Client: The target is a spore coat protein from Alicyclobacillaceae.

Target sequence: MQSHMQQLSHKELGYMADSLTNESILIKECLTLAQQTQIPAVHQLGTELAERHMQHYTHLISVLEQHQQMAPTQPQ

Starting nanobody: DVQLVESGGGLVQPGGSLRLSCAYSGSGYTIFGVDWYRQAPGKERELVAGIVLGIPGIADSTNYADSVKGRFTISRDSAKNTVYLQMNSLKPEDTAVYYCNARAARGDERYDYWGQGTQVTVSS

Co-folded model of the target and the binder:
């Protein structure tokens, strides 16, 4: 159980790819908001939201890498 | 845990320059943002400059306090896990202890880490 991870399906890979695209769009939009605003509170919020979406993006990448590196070979 | 080590402080004359470094490390953590703060004796800690560390396809994003715009530059070297604050045209009012602050994550958890500080003294 804990020593084996299942390979991601084609459908799961597609969903993860769509999620990564959505996160990258949100990162860019939040950074644009932070850069363009003259209001300090809006700048702080835009920066915080961008960092949260970057956290999600990085987490999705790590899950994808973990399952690709562990899943292609049969359990021993 | 994340560890932050500031360096590069010192004594300098008005108009001089210094470069501060904030080296960050932490196995299993990702750093998304680093800010420089400063605190002079008897004053509250204030934000000086910040950088949001970009990911592939998204450039770093920087911001500055009005009092330092045009004189200070924040940057990073991702190969060295270090954020820099280049301080030019230094003034006596820039005298303070400078701290770096890093915003980190591990999975769903978010963390806020501070360095120990480095003294910058600008005097004639």
């Amino acid at each position: 159980m804990q020593s084996h991870m299942q390979q991601l399906s084609h459908k799961e890979l597609g969903y993860m790819a769509d999620s990564l695209t959505n996160e990258s769009i949100l990162i860019k939009e939040c950074l644009t908001l932070a850069q363009q605003t003259q209001i300090p509170a809006v700048h702080q919020l835009g920066t915080e939201l961008a960092e949260r979406h970057m956290q999600h993006y990085t987490h999705l990448i790590s899950v994808l890498e973990q399952h690709q590196q562990m899943a292609p070979t049969q359990p021993q | 845990d994340v560890q932050l080590v500031e360096s590069g402080g010192g004594l300098v004359q008005p108009g001089g320059s210094l470069r501060l470094s904030c080296a960050y490390s932490g196995s299993g953590y990702t750093i998304f943002g680093v800010d420089w703060y400063r605190q002079a004796p008897g004053k509250e800690r204030e934000l000086v400059a910040g950088i949001v560390l970009g990911i592939p396809g998204i450039a770093d994003s920087t911001n500055y306090a009005d009092s330092v715009k045009g004189r200070f530059t924040i940057s990073r070297d991702s190969a060295k896990n270090t954020v820099y604050l280049q301080m030019n045209s230094l003034k006596p009012e820039d005298t303070a202890v400078y701290y770096c602050n890093a915003r980190a994550a591990r999975g769903d958890e978010r963390y806020d880490y501070w360095g120990q500080g480095t003294q910058v003294t600008v005097s004639s």

Consultant: However plausible they look, these structures and binding effects are computed, not measured.

Client: Step one makes Phe32Leu in the binder's CDR1, with Arg103Asn and Gly107Arg in CDR3. What happens?

Consultant: Phe32 lies against target Glu51, Met54, Gln55 and Thr58. Arg103 forms a salt bridge with target Glu51, and the Gly107 backbone hydrogen-bonds to target Gln55. Predicted affinity decreases sharply. No reliable binding mode emerges, and with all three contacts altered, no single substitution can be blamed.

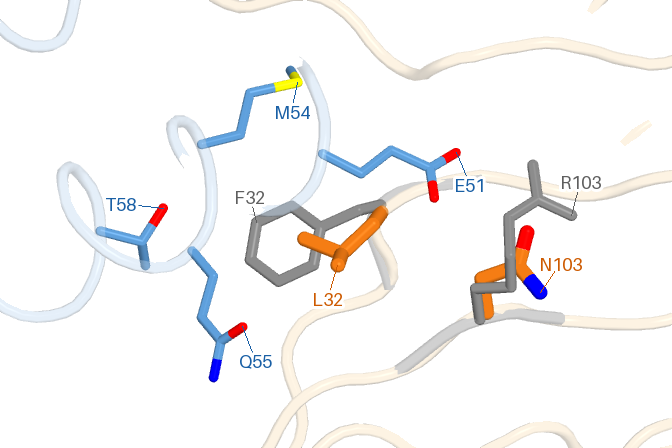
Phe32Leu and Arg103Asn are overlaid on the parent's pose, old side chains gray and new ones orange, with target Glu51, Met54, Gln55 and Thr58 in blue. Throughout, dashed lines are the polar contacts of just the one model drawn; the description keeps to bonds found in a majority of the models.

Client: What about Phe32Tyr alone?

Consultant: This adds a hydroxyl to the ring resting on that same target patch. The variant scores far below the parent and cannot be placed with confidence. The site may lack room or a hydrogen-bonding partner for the hydroxyl.

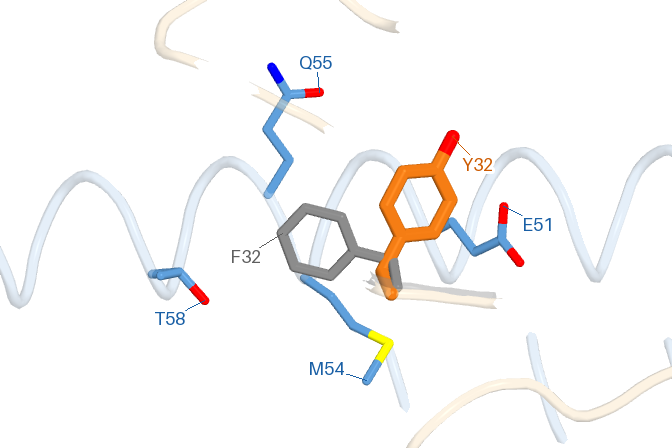
Phe32Tyr is overlaid beside target Glu51, Met54, Gln55 and Thr58.

Client: And Phe32Ser with Gly33Val and, in CDR3, Asp108His?

Consultant: Unlike the well-packed Phe32, Gly33 only grazes target Glu51, and Asp108 brushes target Gln55 and His59. This is expected to be a much weaker binder. It has no dependable pose, perhaps because serine gives up the ring's nonpolar surface or valine crowds the loop.

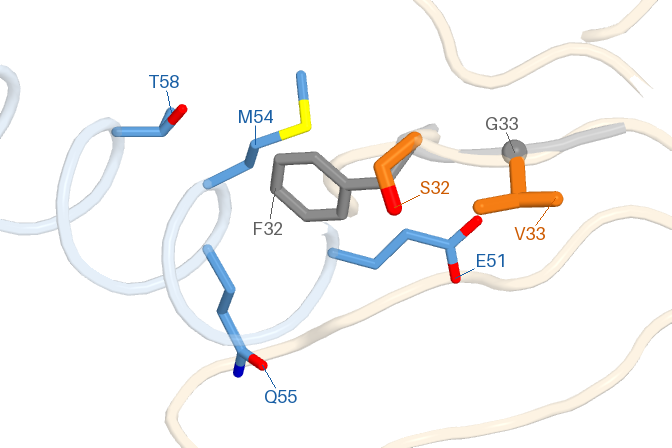
Phe32Ser and Gly33Val are overlaid near target Glu51, Met54, Gln55 and Thr58.

Client: Step four pairs Phe32Leu with Ala105His.

Consultant: Ala105, in CDR3, rests on target Gln55, which Phe32 also touches. The modelled interface deteriorates. His105 hydrogen-bonds to target Glu51 and Gln55, and binder Arg110 gains a salt bridge to target Glu48, but Leu32 no longer reaches target Met54 or Thr58. The added polar contacts may not repay the lost packing, since they compete with water.

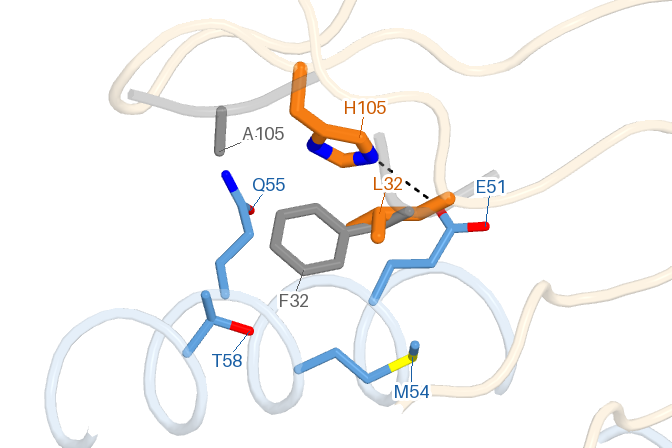
Phe32Leu and Ala105His appear with target Glu51, Met54, Gln55 and Thr58.

Client: How do Thr30Ala and Arg103Lys fare?

Consultant: Thr30, in CDR1, skims target Thr58, while Arg103 pairs with target Glu51. Predicted affinity increases, and this becomes the parent. The binder shifts: Lys103 hydrogen-bonds to target Gln44 and leans on target Thr47, and binder Asp35 hydrogen-bonds to target His43. Phe32 trades target Met54 and Gln55 for Thr47 and Glu48. The new seating may explain the gain, though neither substitution can take sole credit.

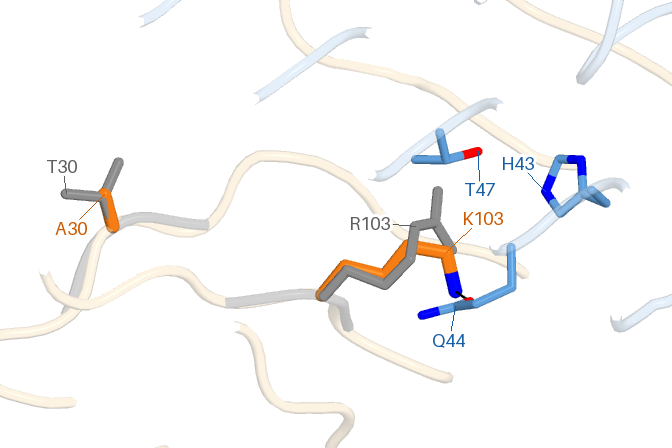
Arg103Lys and Thr30Ala appear with target His43, Gln44 and Thr47, the old binder overlaid on the new pose.

Client: Step six tries Phe32Leu with Asp108Pro.

Consultant: Phe32 now covers target Thr47, Glu48 and Glu51, and the Asp108 backbone hydrogen-bonds to target Arg52. The pair scores far below the parent, with no trustworthy pose. Proline restricts the backbone and might distort CDR3, while leucine offers less surface than the ring.

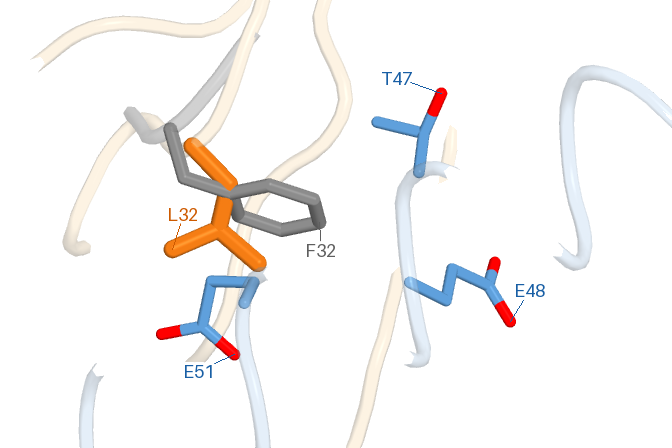
Phe32Leu is overlaid beside target Thr47, Glu48 and Glu51.

Client: What about Phe32Glu with Pro56Val in CDR2?

Consultant: Phe32 has those same neighbours, and Pro56 lightly contacts target Tyr57. Predicted affinity decreases steeply. No convincing complex forms in the model. A carboxylate beside target Glu48 and Glu51 would probably be repelled, although losing the proline could also matter.

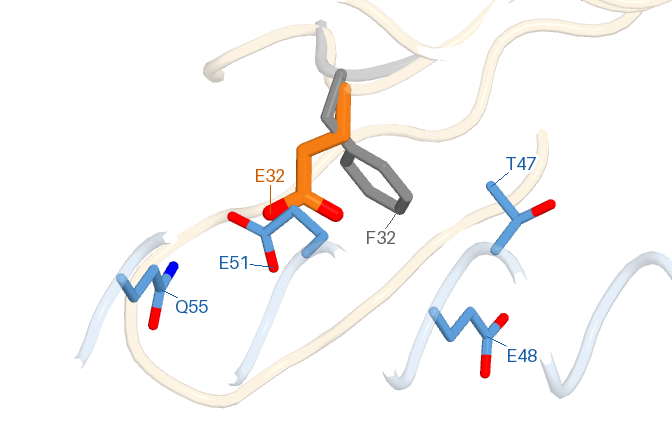
Phe32Glu is overlaid near target Thr47, Glu48, Glu51 and Gln55.

Client: Step eight combines Phe32Leu, Ile55Pro and Lys103Arg.

Consultant: Phe32 still sits on that acidic patch, Ile55 in CDR2 meets target Met54 and Tyr57, and Lys103 engages target Gln44 and Thr47. The modelled interface improves, and all three substitutions carry forward. The binder shifts again, with Arg103 restoring the salt bridge to target Glu51. Leu32 contacts target Glu51 and Met54, and Pro55 contacts target Ile27 and Met54. Binder Ala30 and Val52 settle against target Thr58 and Met54 respectively, while binder Asp35 releases target His43. Better nonpolar packing around target Met54 may be responsible. Leu32 also appears in earlier losing combinations, so its value may depend on its companions.

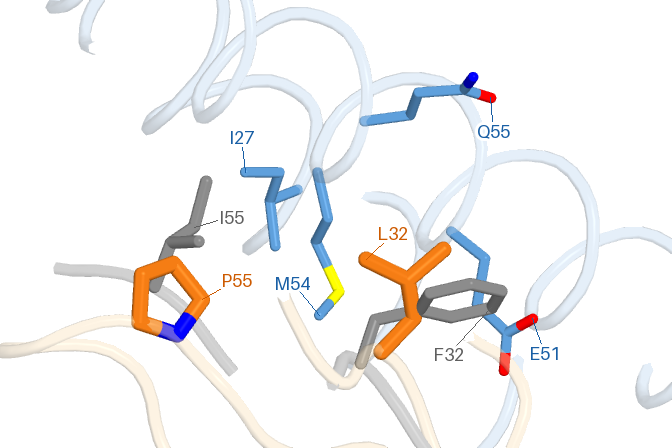
Phe32Leu and Ile55Pro appear with target Ile27, Glu51, Met54 and Gln55, the old binder overlaid on the new pose.

Client: And Gly54Ala by itself?

Consultant: Gly54, in CDR2, has no consistent contact with the target. The variant scores above the parent and replaces it. The new methyl group just reaches target Leu31 and Met54. Such light contact may not be the whole explanation; alanine is less flexible than glycine and could also steady the loop.

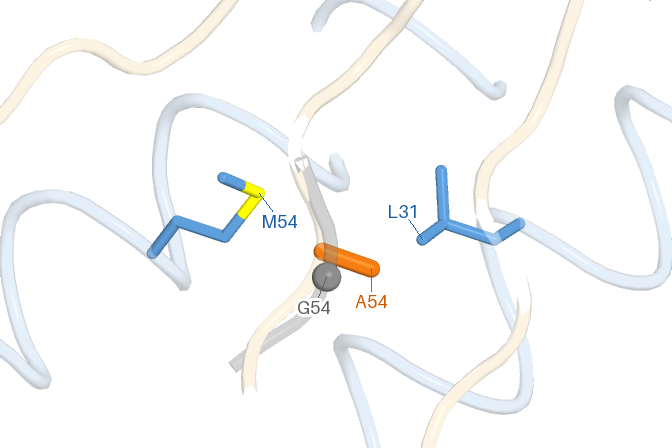
Gly54Ala is shown with target Leu31 and Met54.

Client: Step ten makes Val52His and Arg103Tyr.

Consultant: Val52, in CDR2, nestles against target Leu31 and Met54, and Arg103 pairs with target Glu51. A much weaker binder is expected, and its placement is uncertain. Histidine is larger and more polar than valine, plausibly a poor match for that greasy patch, and tyrosine cannot form the salt bridge.

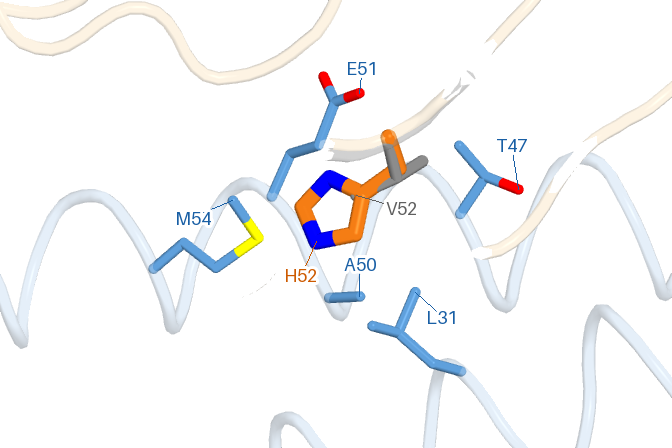
Val52His is overlaid among target Leu31, Thr47, Ala50, Glu51 and Met54.

Client: What do Ile58Thr, Gly107Tyr and Arg110Glu do?

Consultant: Ile58, in CDR2, lies on target Ile27 and Lys28. In CDR3, the Gly107 backbone and Arg110 hydrogen-bond to target Gln55, and Arg110 also bonds to the backbone of target Glu51. The modelled interface deteriorates badly. Tyr107 keeps its backbone bond and reaches target His59, Ser62 and Gln66, but Thr58 on the binder loses target Ile27, and Glu110 makes only glancing contacts. The backbone of binder Glu109 also lets go of target Gln55. New contacts at the edge apparently cannot offset these losses.

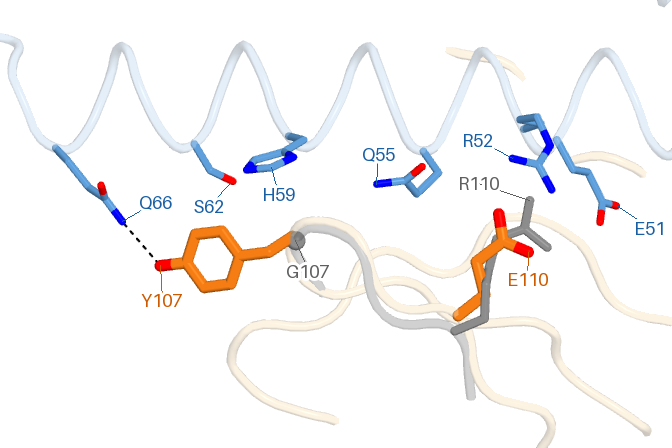
Gly107Tyr and Arg110Glu appear with target Glu51, Arg52, Gln55, His59, Ser62 and Gln66.

Client: Step twelve is Ala105Gln with Arg110His.

Consultant: Ala105 rests on target Gln55, and Arg110 hydrogen-bonds to target Glu51 and Gln55. Predicted affinity decreases. Gln105 bonds to the backbone of target Gln55 and touches target Thr58, but His110 keeps neither of arginine's hydrogen bonds, and binder Gly107 loses its own. Histidine may be too short to stand in for arginine.

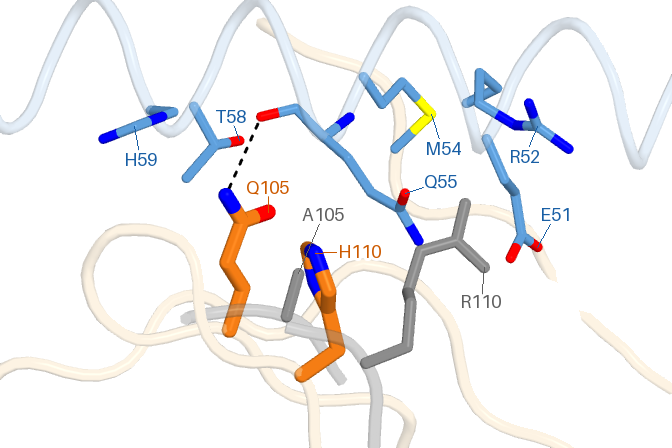
Ala105Gln and Arg110His are shown with target Glu51, Arg52, Met54, Gln55, Thr58 and His59.

Client: How about Leu53Phe, Ala54Gly and Pro55Ile, all in CDR2?

Consultant: Leu53 brushes target Met54, Ala54 brushes target Leu31 and Met54, and Pro55 sits against target Ile27. This scores far below the parent. Ile55 touches target Ser24, Ile27 and Tyr57, Phe53 and Gly54 only skim target Met54, and binder Arg110 loses its hydrogen bond to target Gln55. The contacts hardly explain so large a drop; removing both alanine and proline may loosen the loop.

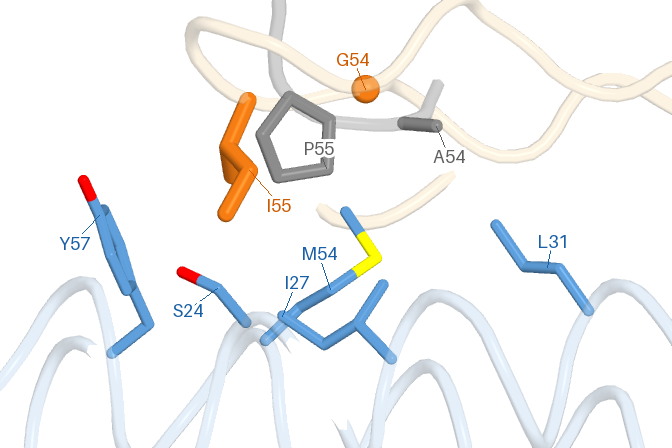
Pro55Ile and Ala54Gly appear with target Ser24, Ile27, Leu31, Met54 and Tyr57.

Client: Step fourteen pairs Ala30Leu with Pro55Phe.

Consultant: Ala30 contacts target Thr58, and Pro55 contacts target Ile27. Predicted affinity decreases greatly, with no well-defined binding mode. Both replacements are bulkier, so either might keep the loops from seating against the target.

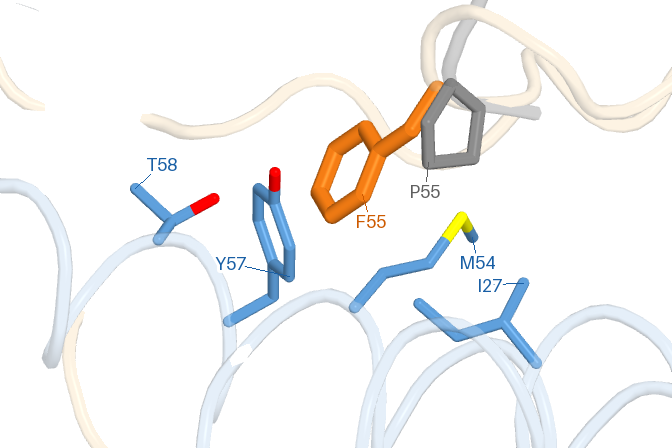
Pro55Phe is shown with target Ile27, Met54, Tyr57 and Thr58.

Client: And Leu32Val with Pro55Lys?

Consultant: Leu32 spans target Glu51, Met54 and Gln55, while Pro55 rests on target Ile27. The result is expected to be a far weaker binder. Val32 falls short of target Gln55, and Lys55 leaves target Ile27 for Ser24, Met54 and Tyr57. Binder Val52 loses target Met54, and binder Arg110 gives up its bond to target Gln55 and lies near the like-charged target Arg52. Poorer packing and repulsion could both contribute.

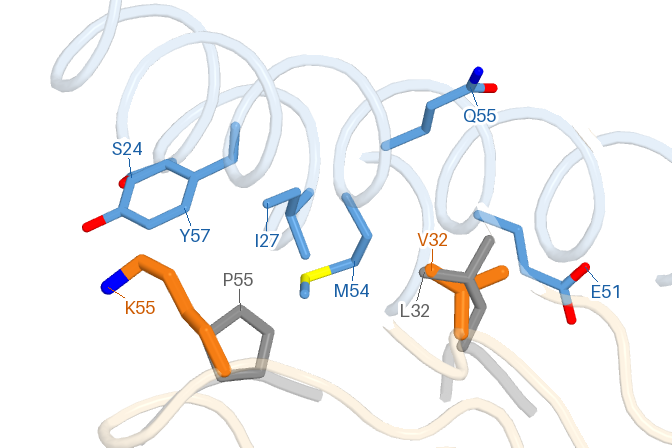
Leu32Val and Pro55Lys appear with target Ser24, Ile27, Glu51, Met54, Gln55 and Tyr57.

Client: Step sixteen combines Gly33Arg, Ala54Leu and Arg110His.

Consultant: Gly33 grazes target Glu51, Ala54 grazes target Leu31 and Met54, and Arg110 hydrogen-bonds to target Glu51 and Gln55. The modelled interface deteriorates severely, leaving no credible pose. The two small positions may lack room for large side chains, and histidine may again forfeit arginine's bonds.

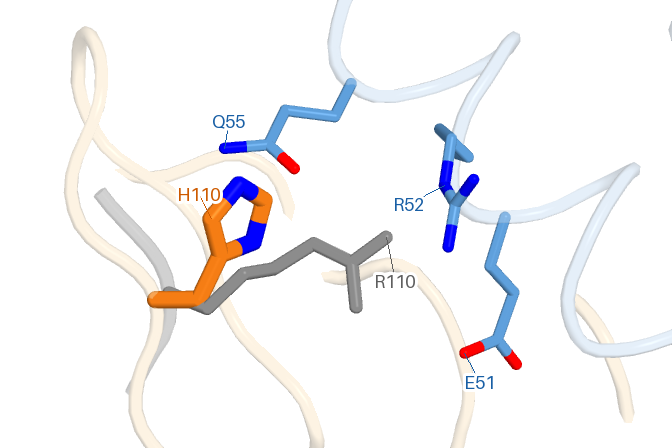
Arg110His is overlaid beside target Glu51, Arg52 and Gln55.

Client: What does Arg103Tyr do alone?

Consultant: Arg103 lies against target Glu51 and pairs with its charge. The variant scores far below the parent and cannot be reliably positioned, probably because a rigid, neutral ring replaces a flexible, positive side chain. This substitution could therefore account for step ten by itself, leaving the effect of Val52His unknown.

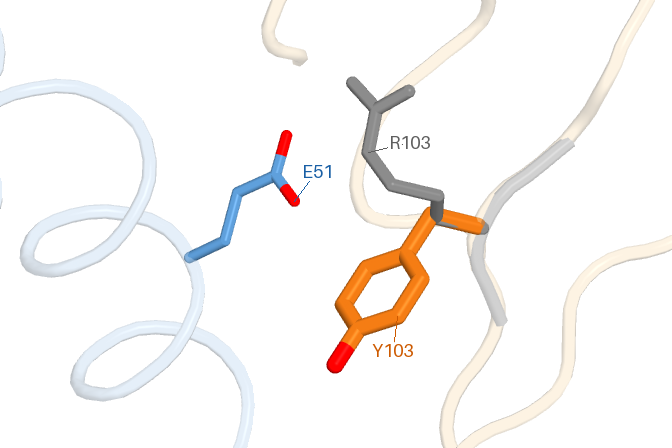
Arg103Tyr is overlaid next to target Glu51.

Client: Which design is best overall?

Consultant: The one from step nine, carrying Thr30Ala, Phe32Leu, Gly54Ala and Ile55Pro, with position 103 back to arginine. It is expected to be a much stronger binder than the start, though confidence in its modelled interface is moderate.

Its sequence: DVQLVESGGGLVQPGGSLRLSCAYSGSGYAILGVDWYRQAPGKERELVAGIVLAPPGIADSTNYADSVKGRFTISRDSAKNTVYLQMNSLKPEDTAVYYCNARAARGDERYDYWGQGTQVTVSS

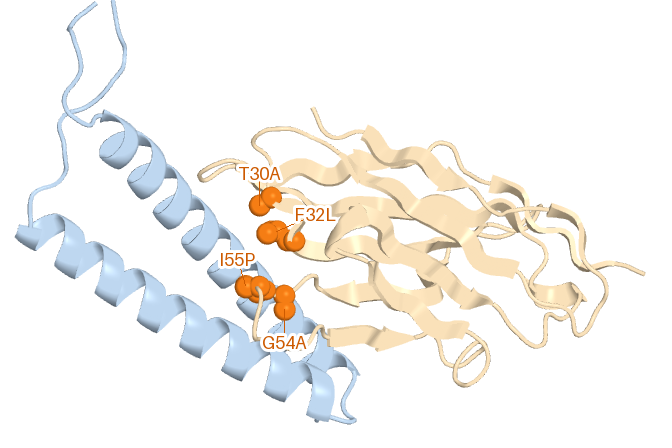
The whole final complex shows the target in pale blue and the binder in pale orange, with side chains that differ from the start as orange spheres.

Client: So what does this target want from a binder?

Consultant: The predictions favor modestly sized nonpolar side chains against its helices. Binder Val52, Ala54, Pro55 and Ile58 face target Ile27, Lys28, Leu31 and Met54, while binder Ala30 and Leu32 cover the stretch from target Glu51 to Thr58. Of the retained substitutions, only Gly54Ala shows a predicted benefit in isolation.

Beside that packing, they favor a positive residue at binder position 103, with arginine pairing with target Glu51 in this pose, and hydrogen bonds to target Gln55 from binder Arg110 and the backbone of residues 107 to 109. Framework Ser61 and Thr62 bond to target Gln35, though no step tests them.

They disfavor tyrosine at binder positions 32 and 103. Less certainly, since the evidence comes from combinations, they disfavor serine or glutamate at 32, bulk at 30, 33, 54 or 55, and replacing Arg110. Extra contacts elsewhere are no reliable substitute for this packing and bonding.